# A Minibinder on a Beta-Lactamase Superfamily Domain

The surface at issue is a run of exposed strand, helix and loop on a beta-lactamase superfamily domain-containing protein from Actinomycetes. On the target's side, the strand from Arg4 to Met9 lies beside a greasy helix patch formed by Ala16, Val17 and Leu20. Nearby runs a second stretch, Asp96 to Val102, and beyond it a more polar corner holds His46, His68, Ser70, Gln71 and Arg72.

Target: MGQRVAFVMDTRLCDAVHTLADGADLLVVESTFLEEDAAQARAYGHLTARQAATAAAECGVRRLVLTHFSQRYPDPSRFRDEAAEVFDGDLVVAADLMIVPVPRRA

The binder is an 89-residue minibinder. Its strand 3 pairs with the target's Arg4–Met9 strand, and its strand 4 pairs with the Asp96–Val102 stretch. The loop after strand 4 reaches into the polar corner, where the binder's Tyr55 nestles among the histidines and the binder's Asp57 forms a salt bridge with target Arg72.

Starting design: DVDIEIDPEVLEELKKDAENVTIVIDPNNGSFPFSIEFPDDEPSDVDITLSFRPYRDDDDDDGRSSSEITILNPRNKTFMFVIRKRKIQ

Predicted complex (target, then binder):
């Protein structure tokens, strides 16, 4: 089995997400809000950076790509900072048209 | 309910170029996660390219939009993923 990339968008965290992302080499996940707006994230069916990073950590993914940031947050480094509190692997804050290598298996 | 729609023409091109590409959709749990598996015998340097715009607070105000992910397979084995909001009619 070769490299695997998992995508999680517009969703609640659930067992199916963990099944699909478990052991993924690269996880692309929405990180629409910061945890300070977790109530709004829940109401709209979106994730916070902390929730996304927590799922990535629980699944043991090698590289996490955060995307889908709300325009209400002008500084995307806040998403990196929040996610890094719980995810210790390679963390990427996506930019439009960014090229992200899928980690190679050793 | 959240729907993610994959352009059938893009999916067919992926299947032609990467026979081991797997798209997994689970509509029953209120999520739309999927994964792509790349074959071991291809060049091991697989890249993805993301194309998206920032989420706007009014994207969900009408209660009828979801993210759309379009997958493009350019000639150099770099997969482009276009992420945008789609209104559900």
């Amino acid at each position: 089995m070769g490299q695997r990339v998992a995508f999680v968008m517009d969703t609640r965290l659930c067992d199916a997400v963990h099944t699909l992302a478990d052991g993924a080499d690269l996880l692309v996940v929405e990180s629409t809000f910061l945890e300070e707006d977790a109530a709004q994230a829940r109401a709209y069916g979106h994730l916070t950076a902390r929730q996304a990073a927590t799922a990535a950590a629980e699944c043991g993914v090698r590289r996490l790509v955060l995307t889908h940031f709300s325009q209400r947050y002008p500084d995307p480094s806040r998403f990196r900072d929040e996610a890094a509190e719980v995810f210790d692997g390679d963390l990427v804050v996506a930019a439009d048209l960014m090229i992200v290598p899928v980690p190679r298996r050793a | 309910d959240v729907d993610i729609e994959i352009d059938p023409e893009v999916l067919e091109e992926l299947k032609k170029d990467a026979e081991n590409v797997t798209i997994v959709i689970d509509p029953n749990n209120g999520s739309f996660p999927f994964s792509i598996e790349f074959p071991d015998d291809e060049p091991s340097d697989v890249d993805i390219t993301l194309s998206f715009r920032p989420y706007r607070d009014d994207d969900d105000d009408d209660g009828r939009s979801s993210s759309e992910i379009t997958i493009l397979n350019p000639r150099n084995k770099t997969f482009m993923f276009v992420i945008r909001k789609r209104k559900i009619q």

Structures and outcomes alike are computed, the effect of each change being inferred from how a structure prediction model rates the interface; nothing here is measured. Each mutant is compared with the template, the best design so far.

## 1. I48Y + Y55H

Binder Ile48, on strand 4, packs against target Leu26 and Val102 and pairs through its backbone with Val100. Binder Tyr55, in the following loop, touches Thr32, Phe33, His46, His68 and Ser70, with backbone hydrogen bonds to Phe69 and Gln71.

The double mutant is predicted to bind worse, and the template stands. The model settles on no dependable pose, so the new contacts cannot be read. Histidine's smaller ring may fill the Tyr55 site less well, but the two substitutions are not separated.

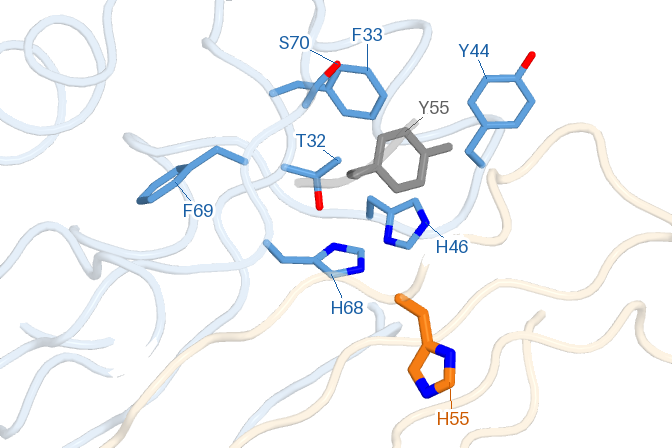
Close-up of Y55H, the mutant laid onto the earlier design's pose, with the old side chain in gray, the new one in orange and target residues Thr32, Phe33, Tyr44, His46, His68, Phe69 and Ser70 in blue. Each close-up shows one of several predicted models, with close polar atoms joined by dashes; some don't hold up in repeat predictions, and the text doesn't count them.

## 2. F32Y + L50M

Binder Phe32, on strand 3, only grazes target Phe7, Met9 and Thr11. Binder Leu50, on strand 4, packs on Val28 and shares a backbone hydrogen bond with Leu97.

These substitutions bring a predicted loss, so the template is unchanged. Again the pose is too uncertain to show what either new side chain does. Both replacements are conservative, and the contacts offer no explanation.

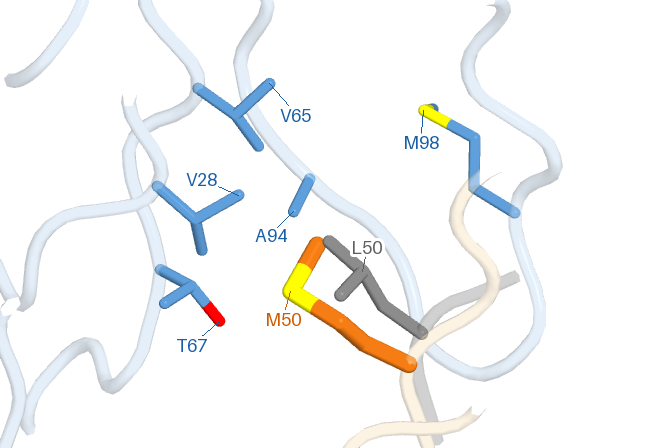
Close-up of L50M with target residues Val28, Val65, Thr67, Ala94 and Met98.

## 3. P33L + F52R

Binder Pro33, on strand 3, rests on target Val8, Val17 and Leu20. Binder Phe52, in the loop after strand 4, packs on Ala94, Ala95 and Asp96, and its backbone bonds to Asp96.

The pair is predicted to strengthen binding, and both substitutions join the template. Leu33 keeps the old contacts and adds Thr11 and Ala16, while Arg52 forms a salt bridge with Asp10 and packs on His68. The likely reason is a better match of character at each site, greasy against greasy and positive against negative, though the share of each is unknown.

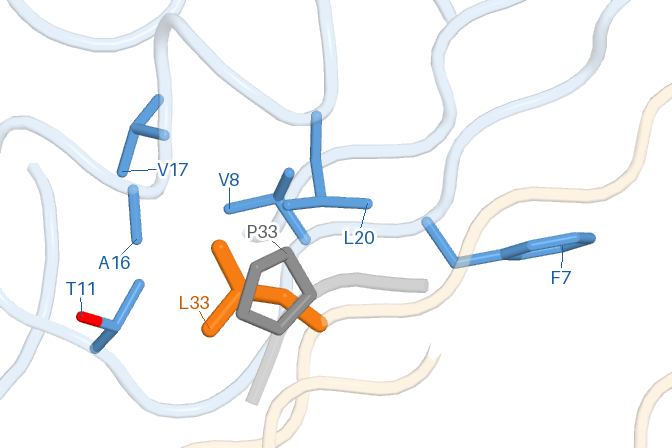
Close-up of P33L with target residues Phe7, Val8, Thr11, Ala16, Val17 and Leu20.

## 4. E37D + V46Y

Binder Glu37, near the end of strand 3, packs on target Met1. Binder Val46, in the loop leading into strand 4, packs on Val102 and pairs with it through the backbone.

The model predicts a gain, and both changes are carried forward. Asp37 now makes a salt bridge with Arg4, a plausible source of the improvement. Tyr46 keeps both of Val46's contacts with Val102. Elsewhere, binder Asn29 picks up hydrogen bonds to Arg12. No mutant tests the two substitutions apart.

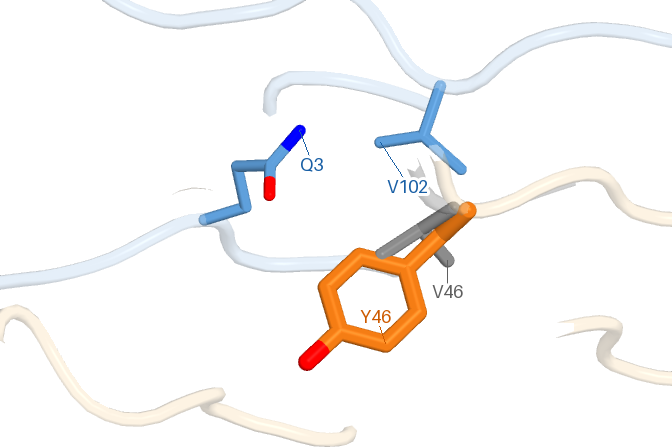
Close-up of V46Y with target residues Gln3 and Val102.

## 5. D37I + I48L

Asp37 holds its salt bridge with target Arg4. Ile48 now packs on Val5, Phe7, Leu26 and Val102, still paired with Val100.

This mutant is predicted to destabilize the complex by a large margin; the template stays. No trustworthy pose emerges. Isoleucine carries no charge to answer Arg4, which may account for part of the loss. Leucine is so close to isoleucine in size and polarity that its contribution is harder to guess.

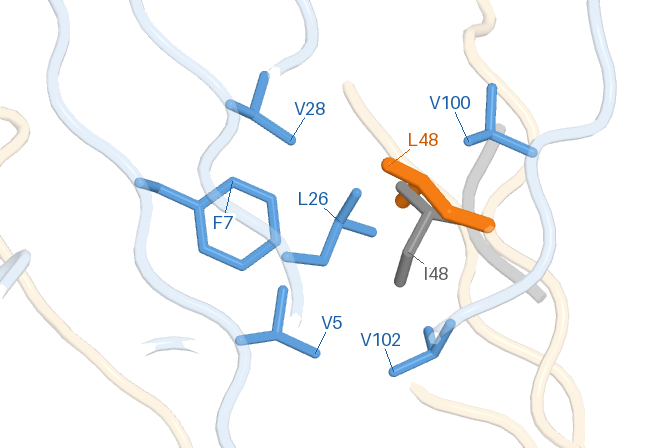
Close-up of I48L with target residues Val5, Phe7, Leu26, Val28, Val100 and Val102.

## 6. F34M + S35R + E42G

Binder Phe34 packs on target Phe7 and pairs with its backbone. Its neighbor Ser35 packs on Ala6. Glu42, in the loop between strands 3 and 4, has no steady target contact.

The triple mutant is predicted to bind better and becomes the template. Met34 preserves both contacts with Phe7. Arg35 packs on Arg4 and Leu20, and its side chain hydrogen-bonds to the backbone of Thr19. Gly42 still touches nothing, and Asn29 loses its bonds to Arg12. Arginine's length probably helps it reach the helix, even with the like charge of Arg4 close by, but the three changes arrive together.

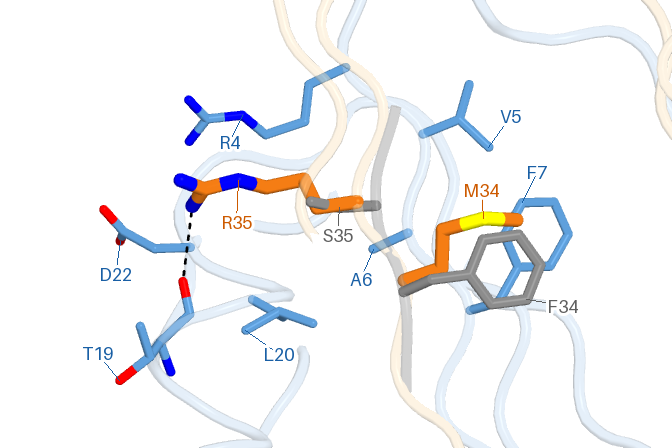
Close-up of S35R and F34M with target residues Arg4, Val5, Ala6, Phe7, Thr19, Leu20 and Asp22.

## 7. M34S + D47E

Met34 packs on target Phe7 above their shared backbone pairing. Binder Asp47, at the start of strand 4, packs on Ile99.

A predicted loss follows, and neither substitution is kept. Ser34 retains the backbone bond but no longer packs on Phe7. Glu47 extends its contact from Ile99 to Pro101. The small, polar serine probably leaves Phe7 poorly covered, although the glutamate could also contribute.

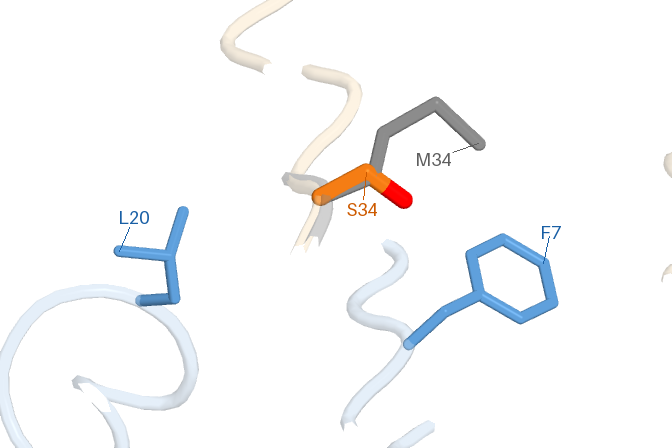
Close-up of M34S with target residues Phe7 and Leu20.

## 8. D47L + S67T

Asp47 again starts from its packing on target Ile99. Binder Ser67, on strand 5, has no steady contact with the target.

Together these substitutions are predicted to stabilize the complex, and the template takes up both. Leu47 packs on Ile99 and Pro101, the same residues Glu47 reaches in the previous mutant. An uncharged, greasy side chain likely suits these neighbors better than an acid does. Thr67 gains no steady contact, so any effect it has is not visible at the interface.

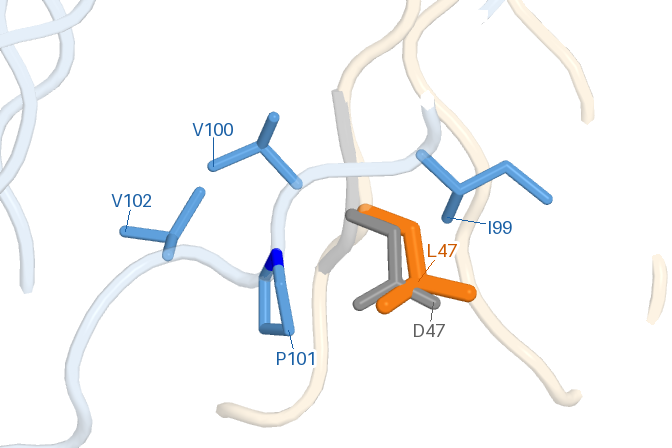
Close-up of D47L with target residues Ile99, Val100, Pro101 and Val102.

## 9. S44Y + Y55N

Binder Ser44, in the loop before strand 4, uses its backbone to hydrogen-bond to target Gln3. Tyr55 keeps its place among Thr32, Phe33, His46, His68 and Ser70.

The predicted effect is a large loss of binding, so the template remains. Tyr44 still makes the backbone bond to Gln3, but Asn55 has no steady target contact at all. Asparagine lacks the aromatic ring that fills this corner, which is the likeliest reason, with the caveat that S44Y is present too.

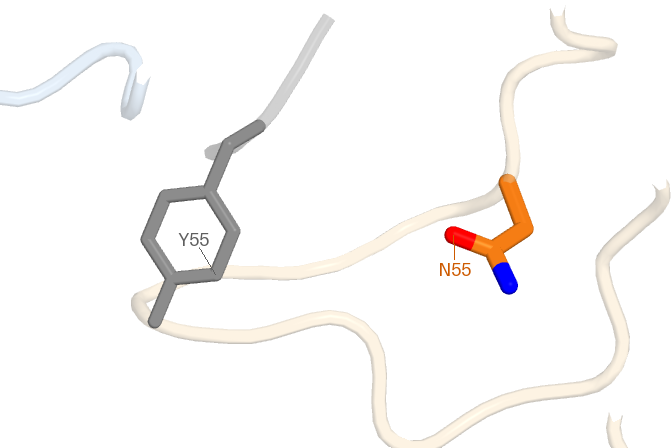
Close-up of Y55N, with the old binder laid onto the new pose and no target residue close enough to be drawn.

## 10. R35Q + Y55K

Arg35 packs on target Arg4 and Leu20 and reaches the backbone of Thr19 with its side chain. Tyr55 occupies the same aromatic and histidine-lined corner as before.

The mutant is predicted to bind worse, and the template does not change. Gln35 stands in fairly well, packing on the same residues and bonding to the backbone of Leu20 instead. Lys55 merely grazes Gln71, and its neighbors Pro54 and Arg56 lose their packing there. The missing aromatic ring again looks the more probable cause, though the pair is not separated.

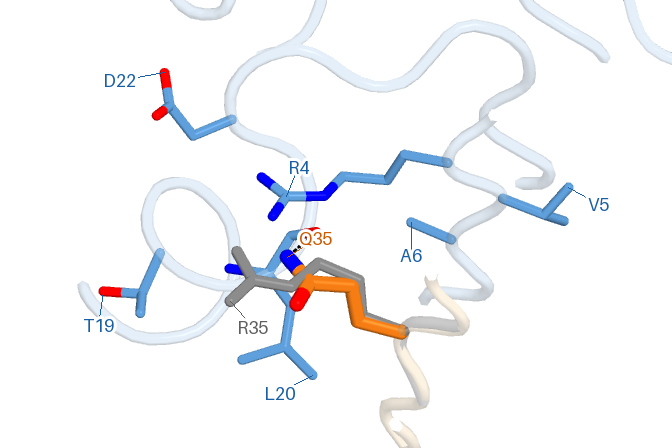
Close-up of R35Q with target residues Arg4, Val5, Ala6, Thr19, Leu20 and Asp22.

## 11. L50E + K85L

Leu50 now packs on target Met9 and Thr67 while pairing with Leu97. Binder Lys85, on strand 6, forms a salt bridge with Asp10.

Binding is predicted to weaken greatly; both substitutions are dropped. Glu50 gains a hydrogen bond to Thr67 but gives up its packing on Met9, and Leu85 touches Asp10 and His68 without a salt bridge. A charge placed in a greasy site and a charge partner removed from Asp10 both plausibly cost something.

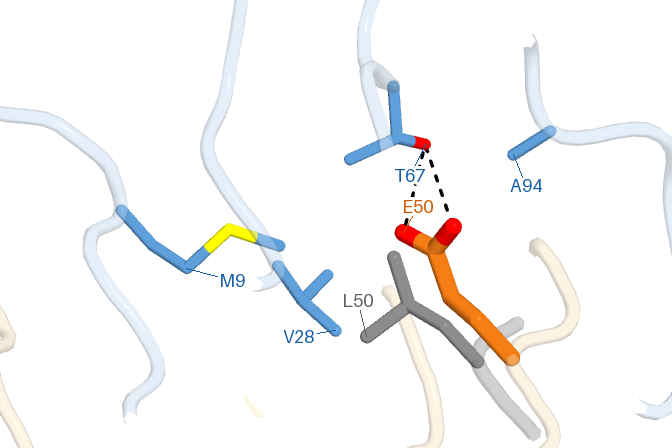
Close-up of L50E with target residues Met9, Val28, Thr67 and Ala94.

## 12. S31D + P54A

Binder Ser31, at the start of strand 3, packs on target Thr11, and its side chain bonds to the backbone of Asp10. Binder Pro54 packs on Gln71.

The outcome is a large predicted loss, leaving the template in place. Asp31 keeps Thr11 but not the bond to Asp10, and Ala54 has no steady contact. The salt bridge between binder Arg52 and Asp10 also disappears. Repulsion between Asp31 and Asp10 is a likely contributor, with P54A's share unresolved.

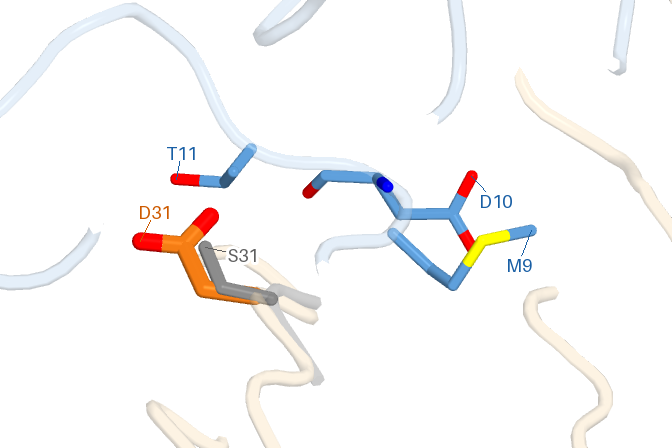
Close-up of S31D with target residues Met9, Asp10 and Thr11.

## 13. L50R + I71E

Leu50 packs on target Met9 and Thr67 and pairs with Leu97. Binder Ile71, on strand 5, just brushes Phe7.

This mutant, too, is predicted to be far worse than the template, which is retained. The binder shifts in its pose: Arg50 scarcely meets Leu97, Glu71 has no steady contact, and Tyr46 loses its backbone pairing with Val102. Introducing charges beside nonpolar target residues probably disfavors the original arrangement, but which substitution matters more is unclear.

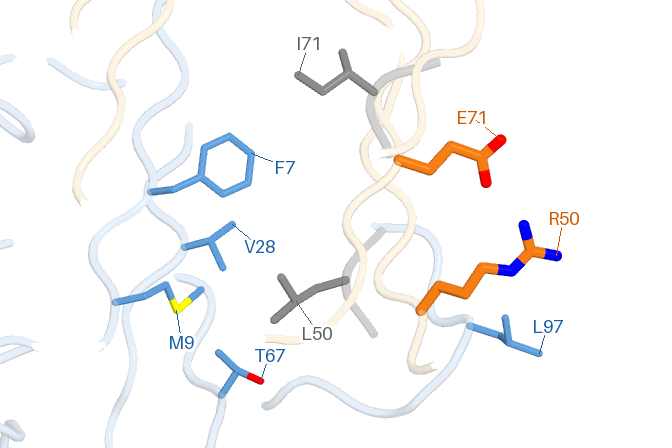
Close-up of L50R and I71E with target residues Phe7, Met9, Val28, Thr67 and Leu97.

## 14. R53T + K85A

Binder Arg53, in the loop after strand 4, makes only marginal contact with target His68. Lys85 holds its salt bridge with Asp10.

The model predicts weaker binding, and the template is kept. Thr53 has no steady contact and Ala85 hardly reaches Asp10. Loss of the positive charge opposite Asp10 is the simplest explanation, since Arg53 has little contact to lose.

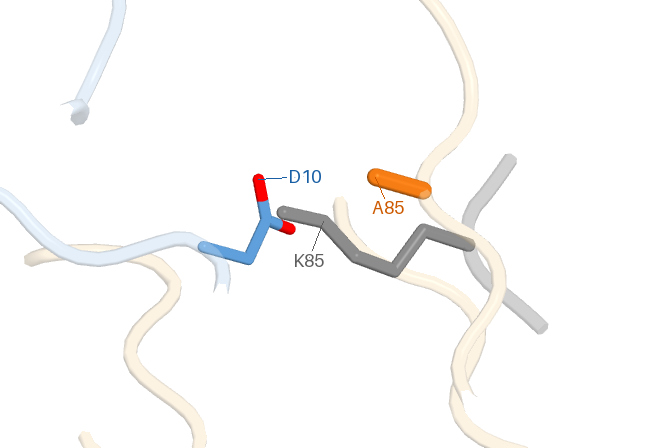
Close-up of K85A, with the old binder laid onto the new pose and target residue Asp10.

## 15. S31A + T49S

Ser31 packs on target Thr11 and bonds through its side chain to the backbone of Asp10. Binder Thr49, on strand 4, packs on Leu97.

A predicted gain results, and both substitutions enter the template. Ala31 still packs on Thr11 and now meets Asp10 through a backbone-to-backbone hydrogen bond. Ser49's side chain bonds to the backbone of Leu97 and Met98. These new polar links may explain the improvement, but the mutant does not say which change matters more.

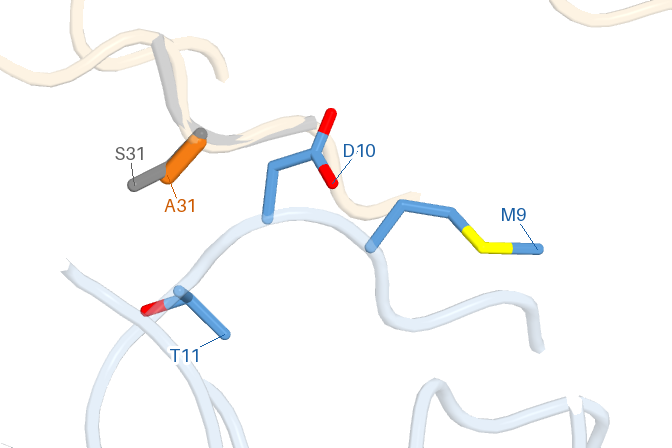
Close-up of S31A with target residues Met9, Asp10 and Thr11.

## 16. V24L + L50V + K85R

Binder Val24, on strand 2, lightly touches target Leu20. Leu50 packs on Met9 and Thr67 and pairs with Leu97, and Lys85 holds Asp10.

The triple mutant is predicted to destabilize the complex, so the template persists. Leu24 does pack on Leu20. Val50, however, trades its old contacts for Phe7 and Val28 and loses the pairing with Leu97, while Arg85 packs on Asp10 without a salt bridge. Valine's smaller size may be part of the problem at position 50.

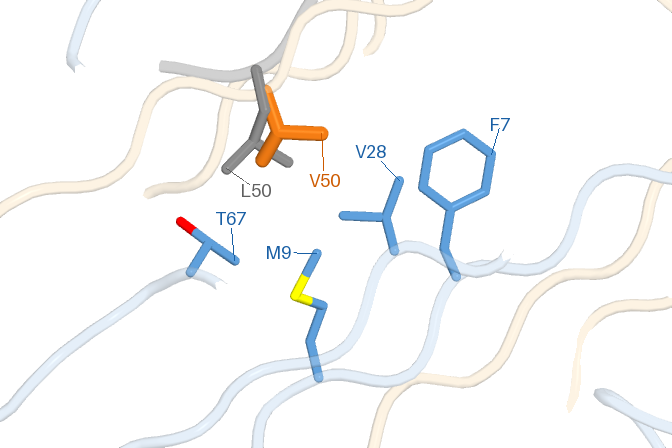
Close-up of L50V with target residues Phe7, Met9, Val28 and Thr67.

## 17. N29Q + P43D

Binder Asn29, in the loop before strand 3, barely meets target Asp10. Binder Pro43, between strands 3 and 4, is similarly marginal against Gln3.

The pair is predicted to bind worse, and neither change is adopted. Yet Gln29 gains a hydrogen bond to Arg12, Asp43 sits much as proline did, and binder Asp45 gains a salt bridge with Arg104. The contacts do not explain this loss.

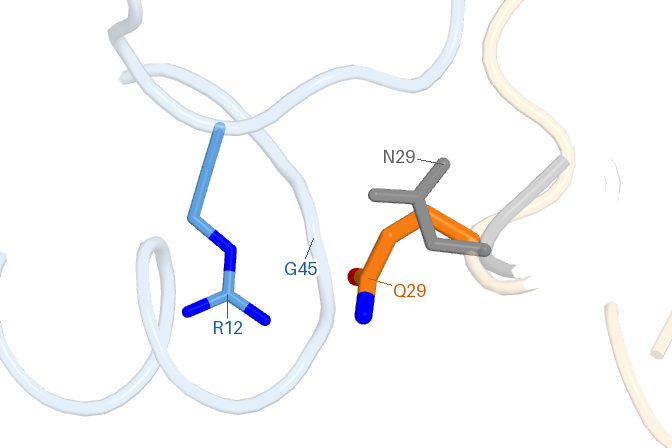
Close-up of N29Q with target residues Arg12 and Gly45.

## The final design

The overall best is the template established by S31A + T49S. It also carries P33L, F52R, E37D, V46Y, F34M, S35R, E42G, D47L and S67T. It is predicted to bind far better than the starting design, with a confidently modelled interface. Whether it binds in reality is unknown.

Final design: DVDIEIDPEVLEELKKDAENVTIVIDPNNGAFLMRIDFPDDGPSDYLISLSRRPYRDDDDDDGRSSTEITILNPRNKTFMFVIRKRKIQ

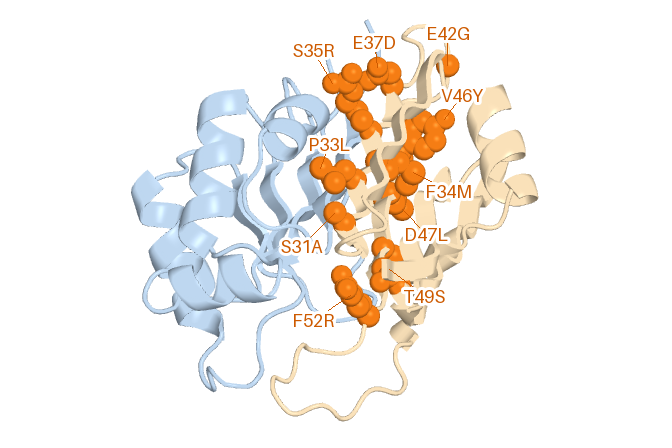
The whole final complex, with the target in pale blue, the binder in pale orange and the side chains that differ from the start as orange spheres.

## What this target wants from a binder

The predictions favor two strands that pair with the target's edges and carry nonpolar side chains where the target is greasy. On binder strand 3, leucine at 33 suits the patch around Val8, Ala16, Val17 and Leu20, and methionine at 34 covers Phe7. On strand 4, leucine at 47 suits Ile99 and Pro101, and isoleucine at 48 fits between Val5, Phe7, Leu26 and Val102. Position 50 appears to want leucine itself: methionine, valine, glutamate and arginine all accompany losses, with the largest for the charged pair.

Charge helps where it has a partner. An aspartate at 37 answers target Arg4, while Arg52 and Lys85 answer Asp10. Every replacement of Lys85, even by arginine, comes with a predicted loss. At 31, small alanine fares well, whereas an acid facing Asp10 does not. Arginine at 35 is compatible with a gain because it reaches the helix, despite nearby Arg4.

In the polar corner, tyrosine at 55 looks hard to replace: histidine, asparagine and lysine all appear in weaker predicted binders. The patterns to avoid are charges in the greasy strand sites, an acid beside Asp10, and loss of the aromatic ring at 55. Since substitutions were always tested in combination, these are leanings rather than isolated effects, and changes without target contacts, such as E42G and S67T, support no rule.